# Fitting a nanobody to Mrt4

This site on the fungal ribosome assembly factor Mrt4 mixes acidic and basic side chains with valines and tyrosines, mostly on strands and loops. A binder must cover the nonpolar patches without burying polar groups that lack a partner. All structures and outcomes here are computed, so a model's judgment of the interface stands in for measurement.

Target: MPRAKRAQVVSLTKVKSKGRDGRKQTMEAIREAIDTYDHVWVFSVHNMRNQYLKQVRNEFRTSRFFFGANRVMAKALGNTAEDEVAENIHKVSEKLVGDVGLLFTNQSVEETQKWFDQFTKDDYARAGTVATYRVVITAGEVLRGYTKEPFPNNMEPQLRQLGMPTMLRQGKITIDYDYVICEEGDKLTPQQAHLLKHFWEKMAVFKIKLLACYHKSSGELVGYAEESNDETNGESNDELGDEDGDESME

Starting nanobody: QVQLVESGGGLVQAGGSLRLSCAASGFEFFLYRMAWFRRAPGKEREFVAYILASGSETEYTDSVKGRFTISRDHAKNTVSLQMNSLRPEDTAVYYCAKKKSSQKDDYGYWGQGTRVTVSA

Modelled complex:
Amino acid sequence: MPRAKRAQVVSLTKVKSKGRDGRKQTMEAIREAIDTYDHVWVFSVHNMRNQYLKQVRNEFRTSRFFFGANRVMAKALGNTAEDEVAENIHKVSEKLVGDVGLLFTNQSVEETQKWFDQFTKDDYARAGTVATYRVVITAGEVLRGYTKEPFPNNMEPQLRQLGMPTMLRQGKITIDYDYVICEEGDKLTPQQAHLLKHFWEKMAVFKIKLLACYHKSSGELVGYAEESNDETNGESNDELGDEDGDESME
Amino acid sequence: QVQLVESGGGLVQAGGSLRLSCAASGFEFFLYRMAWFRRAPGKEREFVAYILASGSETEYTDSVKGRFTISRDHAKNTVSLQMNSLRPEDTAVYYCAKKKSSQKDDYGYWGQGTRVTVSA
Repeated sequence: MPRAKRAQVVSLTKVKSKGRDGRKQTMEAIREAIDTYDHVWVFSVHNMRNQYLKQVRNEFRTSRFFFGANRVMAKALGNTAEDEVAENIHKVSEKLVGDVGLLFTNQSVEETQKWFDQFTKDDYARAGTVATYRVVITAGEVLRGYTKEPFPNNMEPQLRQLGMPTMLRQGKITIDYDYVICEEGDKLTPQQAHLLKHFWEKMAVFKIKLLACYHKSSGELVGYAEESNDETNGESNDELGDEDGDESME
Repeated sequence: QVQLVESGGGLVQAGGSLRLSCAASGFEFFLYRMAWFRRAPGKEREFVAYILASGSETEYTDSVKGRFTISRDHAKNTVSLQMNSLRPEDTAVYYCAKKKSSQKDDYGYWGQGTRVTVSA
């Protein structure tokens, strides 16, 4: 289980002993981070994977990451010029839409950008992901990967159950016609996602994009990228992080 | 709009090296795997190499394995092909491509190409 991977900061106030209100603790942590760090980044996450987010958090363990519960983060910063906790920081709250988070760091803008530009992970797409290209399995012996490796024969029933018209011929899994697993733009079904994994087609990309940086010294918010959340279905991440989210964001 | 611009071609003697570069724009570069193709005089275009979106995995056609290296730079939105131990049969126009499908020869866009000539 993932709990042993992160050191907890000992609290002098015993805030955690007052109960289990993770929202209040998150707001307090954000307000403390505003006092501690020079830069506040708004970032978005493509194809969220907790495994990779934990790697990002470990790299930035002297910084503070917050992901999830946009309303809690926005409330901590202030939603208007009248209730904001630092000059112009309510403009950061306005950007907390969709799958976004906050990174508080003292690392330079250039070093931060370089690291996130390079931190990219290929993974298998999950059901519901929009396919980014067409995947076709050619007629004949069913082979996977660019190296054209055959499946073990005992996999034929699984491929057939997932919808491929496979058969065994002379100990080889075959199909008589080209089979289209997905078209570009398909919202992947569970069966399609399973087939893509069997064929080693890594179609999902985990990426954190840095959208804007707030500078505490000037009160300036500098934009770097416009994120179209259309590709991510535009969902809010206002859900509570009581599950894996709270432990991931610490 | 998608734009792919190849550069770095030229004339080189057998056994020499060249580095090709492809500048990409007009799409979200980090989402897509990229490839190099080539067309020798009088022949169809053939697959050379591809690289996954992250750069973590690469594949090569058999004739170039061990001699060519594909790479990408997300900060510069570029794909490169380092070509070592060049042979006369590597003479071709080299194209950078954004892959359209899982099939080797099914690509949606490629650039204008850069010419590589390998002399004996």

Numbering is sequential along each chain and follows no antibody scheme. Residues belong to the binder unless marked as the target's. Each candidate is made from, and compared with, the working design, meaning the best so far.

## CDR1, CDR2 and CDR3 against the strands and loops

Candidate 1 is F30H/K100R. F30 rests on target H46, V205, K207 and K209, while K100 pairs backbones with target R134. Does it gain or lose affinity?

Prediction: It is expected to lose affinity. No reliable complex emerges, and either swap could be responsible.

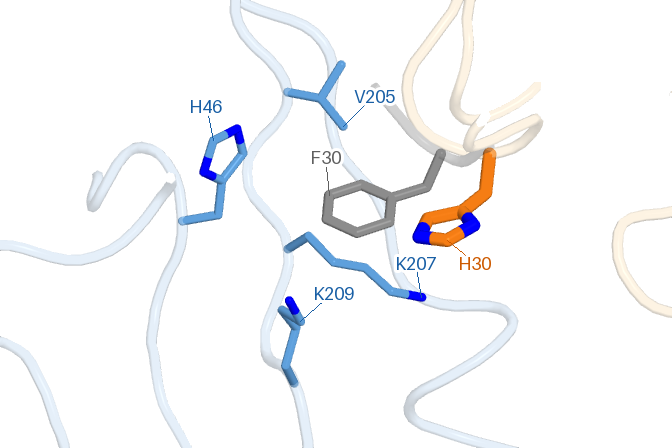
F30H beside target H46, V205, K207 and K209, with the old side chain gray, the new one orange and target residues blue. Only one of the repeated predictions is pictured each time, with dashes for its possible hydrogen bonds; the text follows the consensus of the predictions, so the two can differ.

Candidate 2 is A53R/Q103Y. A53 grazes target D122 and V205, and Q103 lies against target V136. What do the swaps do to binding?

Prediction: They impair modelled binding and leave the placement uncertain. Both add bulk, so crowding at either position is plausible.

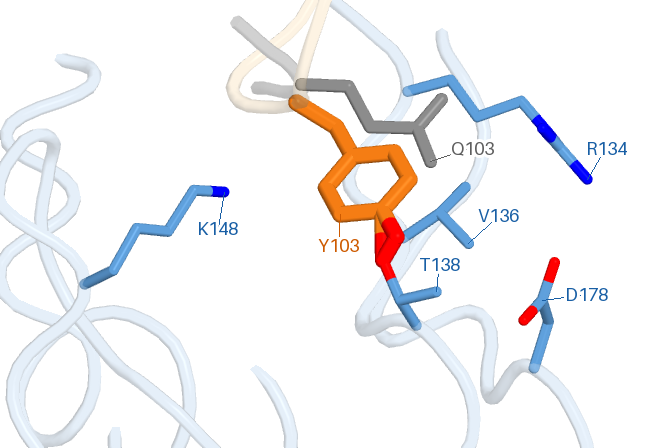
Q103Y near target R134, V136 and T138.

Candidate 3, K104I, replaces a CDR3 lysine that touches and hydrogen-bonds to target Y146. Is the binder improved?

Prediction: It appears not; it fares about the same, and the swap is dropped. I104 has no lasting partner, and S101 and S102 lose contacts with target R134 and V135. New contacts may compensate: A53 meets target V205, and S102 hydrogen-bonds to target E201.

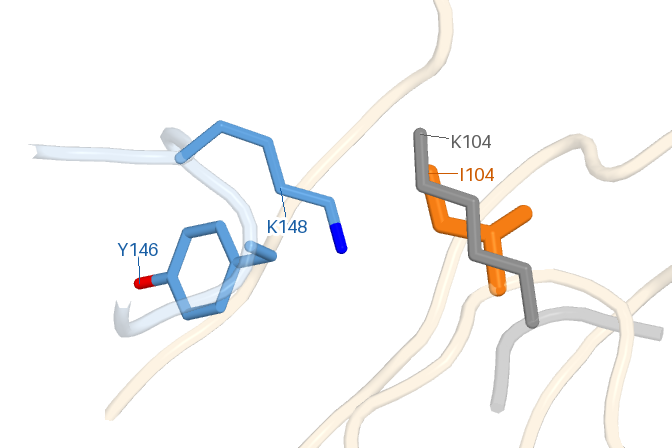
K104I near target Y146 and K148.

Candidate 4 is F30H alone, changing the CDR1 ring that covers target H46, V205, K207 and K209. Does affinity rise or fall?

Prediction: Computed affinity falls, with no dependable pose. Valine and the hydrocarbon stems of lysines probably suit phenylalanine better than the smaller, more polar histidine.

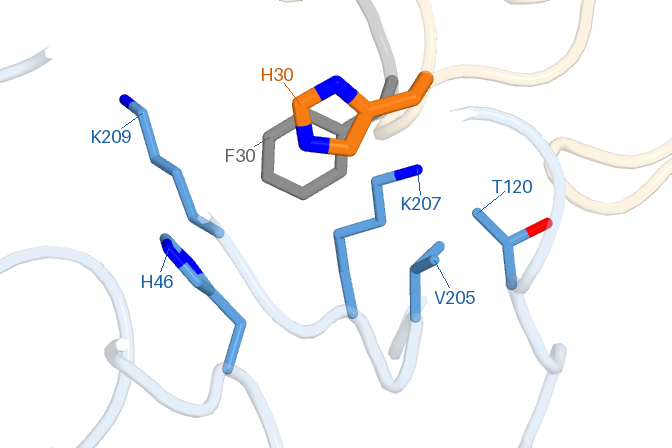
F30H among target H46, T120, V205, K207 and K209.

Candidate 5 is K100R alone, at the CDR3 position whose backbone hydrogen-bonds to that of target R134. How does binding respond?

Prediction: Modelled binding is enhanced, and K100R enters the working design. The backbone bond persists and S101 stops leaning on target R134, so the contacts do not explain the gain. F30H now looks responsible for candidate 1's loss.

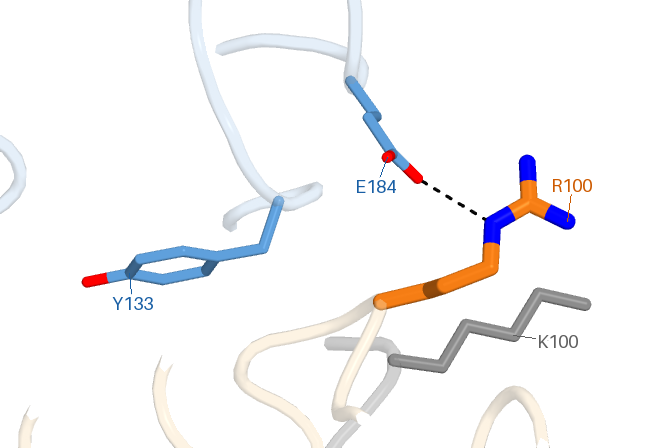
K100R near target Y133 and E184.

## Around target D122 and E201

Candidate 6, A53H, enlarges the CDR2 alanine that only just reaches target D122 and V205. Does this make a better binder?

Prediction: It appears so, and the swap is kept. H53 hydrogen-bonds to target D122 and lies against target M203 and V205. The pose shifts, costing R33 its hydrogen bond to target Y133 and salt bridge to target E201. A medium-sized polar side chain seems to fill space that alanine leaves empty.

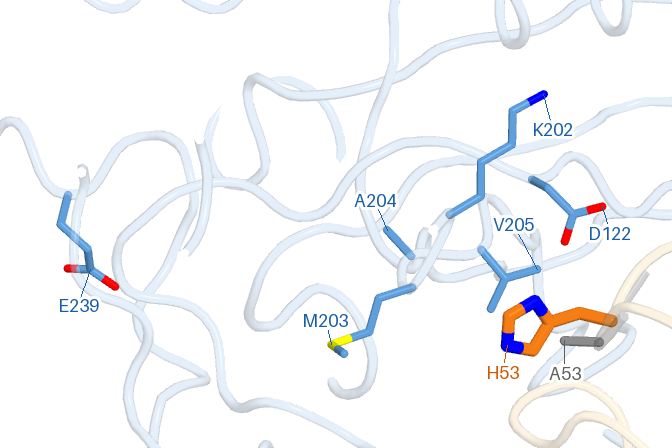
A53H beside target D122, M203 and V205.

Candidate 7 is R33N/S102L. R33 leans on target Y133, while S102 touches target V135 and hydrogen-bonds to the backbone of target R134 and V136. Is affinity gained or lost?

Prediction: A loss is expected. The binder moves, N33 has no regular partner, and L102 settles against target G145, W200 and E201. The backbone bonds from positions 100 and 102 to target R134 vanish, which may outweigh the new contacts, though neither swap is isolated.

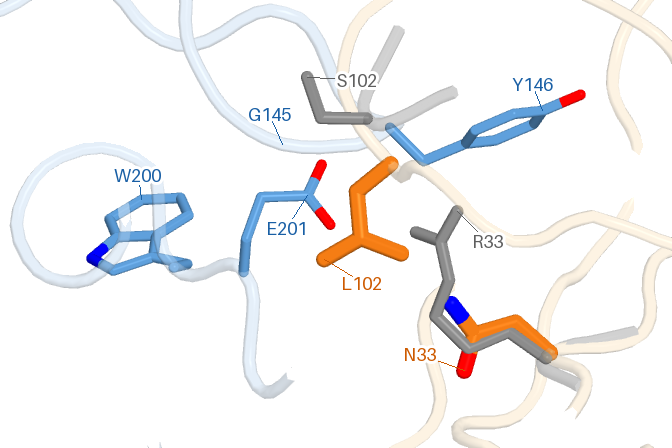
S102L and R33N with target G145, Y146, W200 and E201, the old binder overlaid on the new pose.

Candidate 8, L52W, replaces a CDR2 leucine lying against target D122 and K202. What happens to binding?

Prediction: Modelled binding is greatly impaired. W52 hydrogen-bonds to target D122, and R33 regains its polar contacts. However, the shifted pose separates Y50 from target Y146 and H53 from target M203, and breaks E57's salt bridge to target K202. The indole probably fits only at its neighbors' expense.

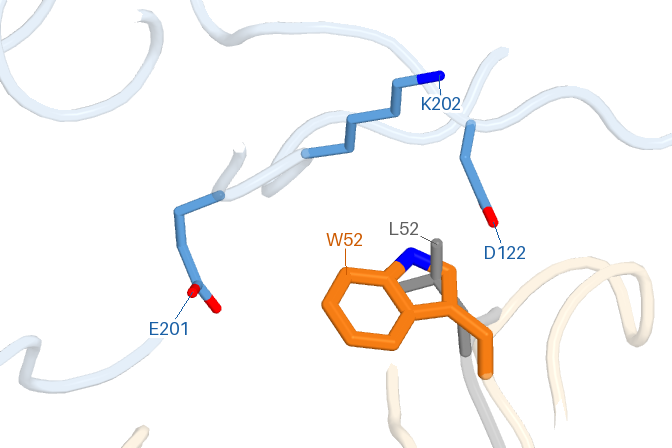
L52W beside target D122, E201 and K202.

Candidate 9, G55Y, puts a ring where a CDR2 glycine brushes target D122. Is this an improvement?

Prediction: It appears not; computed binding worsens sharply, and no convincing complex forms. The turn may need glycine's backbone freedom or lack room for tyrosine.

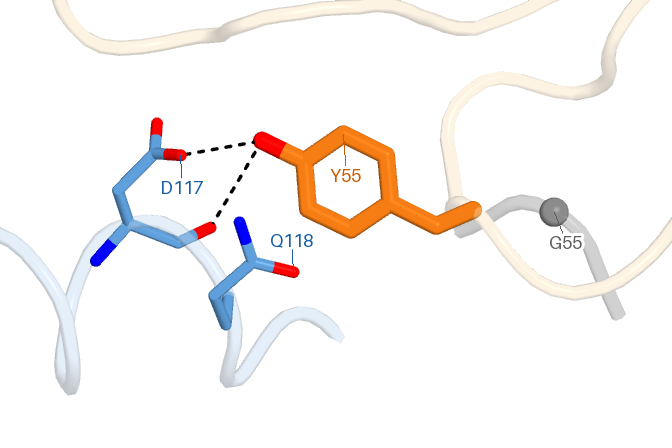
G55Y near target D117 and Q118.

Candidate 10 is S54T. S54 touches target T120 and hydrogen-bonds to target D122 through both backbone and side chain. Does the variant gain or lose affinity?

Prediction: It is expected to lose a great deal, and its position is unresolved. Threonine retains the hydroxyl, so its extra methyl group probably disturbs a tight fit around the aspartate.

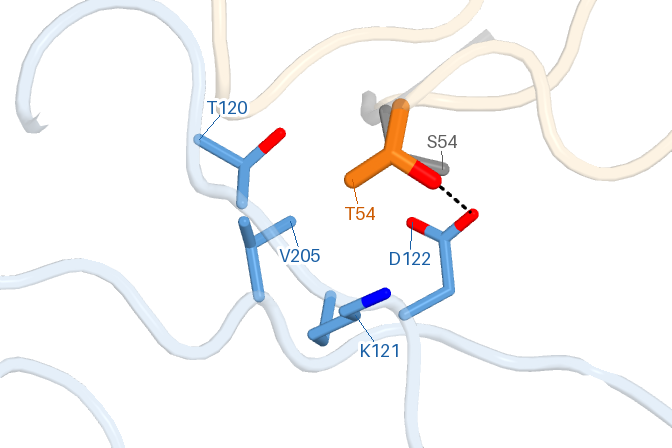
S54T beside target T120, K121 and D122.

## CDR1 and the neighboring loops

Candidate 11 is F27N/H53Q. F27 has no consistent target contact, while H53 hydrogen-bonds to target D122 and touches target M203 and V205. What does the pair do to binding?

Prediction: It enhances modelled binding, and both swaps carry forward. In an adjusted pose, N27 meets target E227, and Q53 hydrogen-bonds to the backbone of target K202 while staying on target V205. L31, S54 and H74 gain contacts, although others go, including E28's salt bridge to target K209 and R100's backbone bond to target R134. The overall fit may be better, but neither swap can be credited alone.

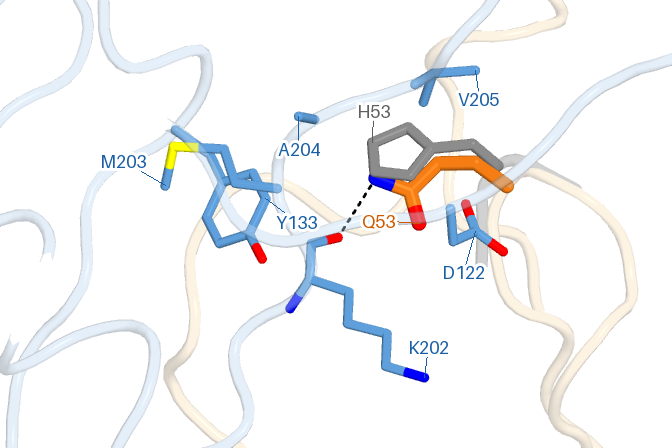
H53Q among target D122, K202, M203 and V205.

Candidate 12 is L31K/R33P. L31 covers target V205, and R33 rests on target Y133. Is the binder improved?

Prediction: It appears not; expected binding is far worse. K31 merely grazes target T132, P33 still meets target Y133, and F30 loses target H46. Lost nonpolar contact or proline's constraint on the backbone could be the cause.

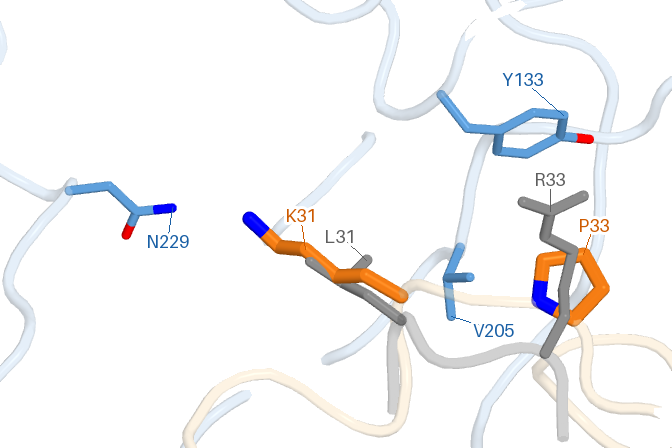
L31K and R33P near target Y133 and V205.

Candidate 13 is E57W/Q103L. E57 forms a salt bridge with target K202, and Q103 touches target V136. Does affinity rise or fall?

Prediction: Computed affinity falls steeply, with no trustworthy pose. Tryptophan cannot replace the charge pair, which is a plausible cause, but Q103L may contribute.

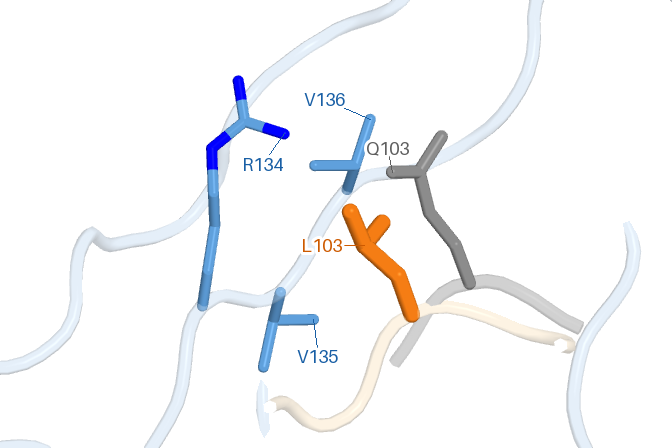
Q103L near target R134, V135 and V136, the variant overlaid on the earlier design's pose.

Candidate 14 is F30A/R33K. F30 spans target H46, V205, K207 and K209, and R33 contacts target Y133. How is binding affected?

Prediction: Modelled binding is severely impaired, and the binder finds no settled position. Removing the ring probably uncovers the nonpolar patch, consistent with candidate 4, although the share due to R33K is unknown.

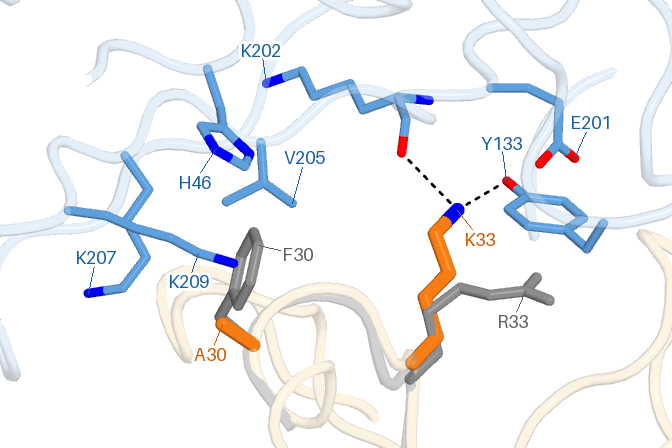
F30A and R33K with target H46, Y133, V205, K207 and K209.

Candidate 15, L31Y/R33P, changes the leucine on target V205 and the arginine on target Y133. Does this make a better binder?

Prediction: It appears not; computed binding is much worse. The pose moves, and Y31 only skims target H46 and T132, while P33 stays on target Y133. Framework H74 and A75 leave target T120 and D117. Proline is shared with candidate 12, but so is the loss of leucine, leaving the cause open.

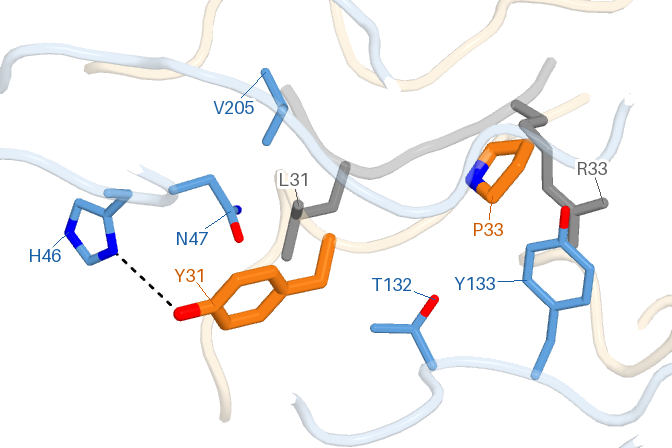
L31Y and R33P near target H46, T132, Y133 and V205.

Candidate 16 is E28Q/R33N. E28 now lacks a stable partner, while R33 lies on target Y133. Is affinity gained or lost?

Prediction: A large loss is expected, even though Q53 adds a hydrogen bond to target D122. Q28 remains unengaged, and N33 scarcely reaches target Y133. Shortening residue 33 is the likelier cause, though both swaps remove a charge.

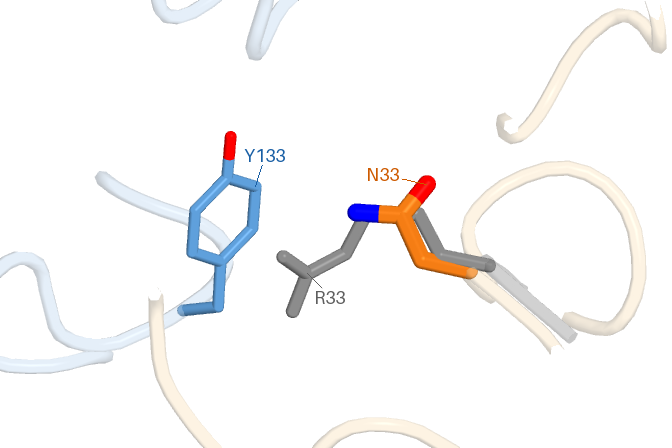
R33N beside target Y133.

Candidate 17 is R33S/E57D. R33 touches target Y133, and E57 pairs with target K202. What do these swaps do to binding?

Prediction: They strongly impair modelled binding. S33 holds no lasting contact, and D57 hardly reaches target K202. K99 picks up target Y133 and E201 without rescuing the design. Reach may matter at either position, since aspartate keeps the charge yet loses the bridge.

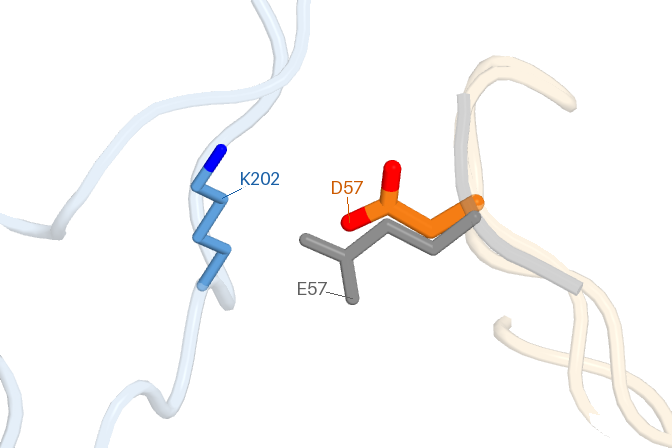
E57D beside target K202.

## The whole interface

The best design is candidate 11, which carries F27N/A53Q/K100R relative to the start. It is predicted to be far better than the starting nanobody, and its interface is modelled with confidence.

Final nanobody: QVQLVESGGGLVQAGGSLRLSCAASGNEFFLYRMAWFRRAPGKEREFVAYILQSGSETEYTDSVKGRFTISRDHAKNTVSLQMNSLRPEDTAVYYCAKKRSSQKDDYGYWGQGTRVTVSA

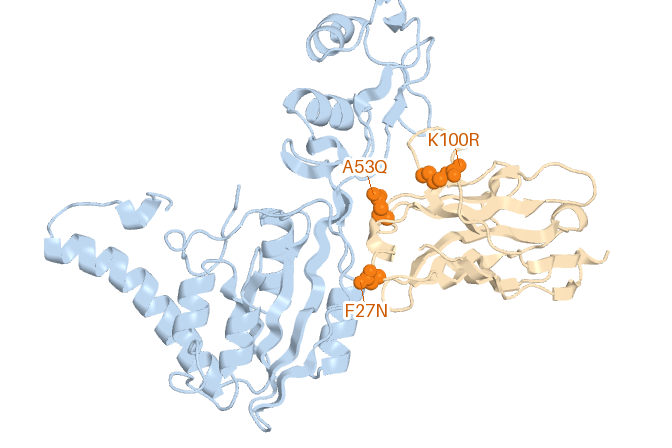
The final complex, with the target pale blue, the binder pale orange and side chains that differ from the start as orange spheres.

The predictions favor a nonpolar aromatic ring at binder position 30, over target V205 and the nearby lysines. Around target D122 they favor a compact CDR2: leucine at 52, glycine at 55, and serines donating hydrogen bonds at 54 and 56. Position 53 suits a medium-sized polar side chain, whereas the bulkier residues tried at 52, 54 and 55 are best avoided. In CDR3, arginine is preferred to lysine at 100, and position 104 tolerates isoleucine.

With less certainty, because the evidence comes from paired swaps, they favor asparagine at 27, leucine at 31 on target V205, and arginine at 33 on target Y133. The same caution applies to glutamate at 57 reaching target K202, and to S102 and Q103 lying along target R134 to V136. They argue against shortening side chains that span the interface, or gaining one contact by displacing its neighbors.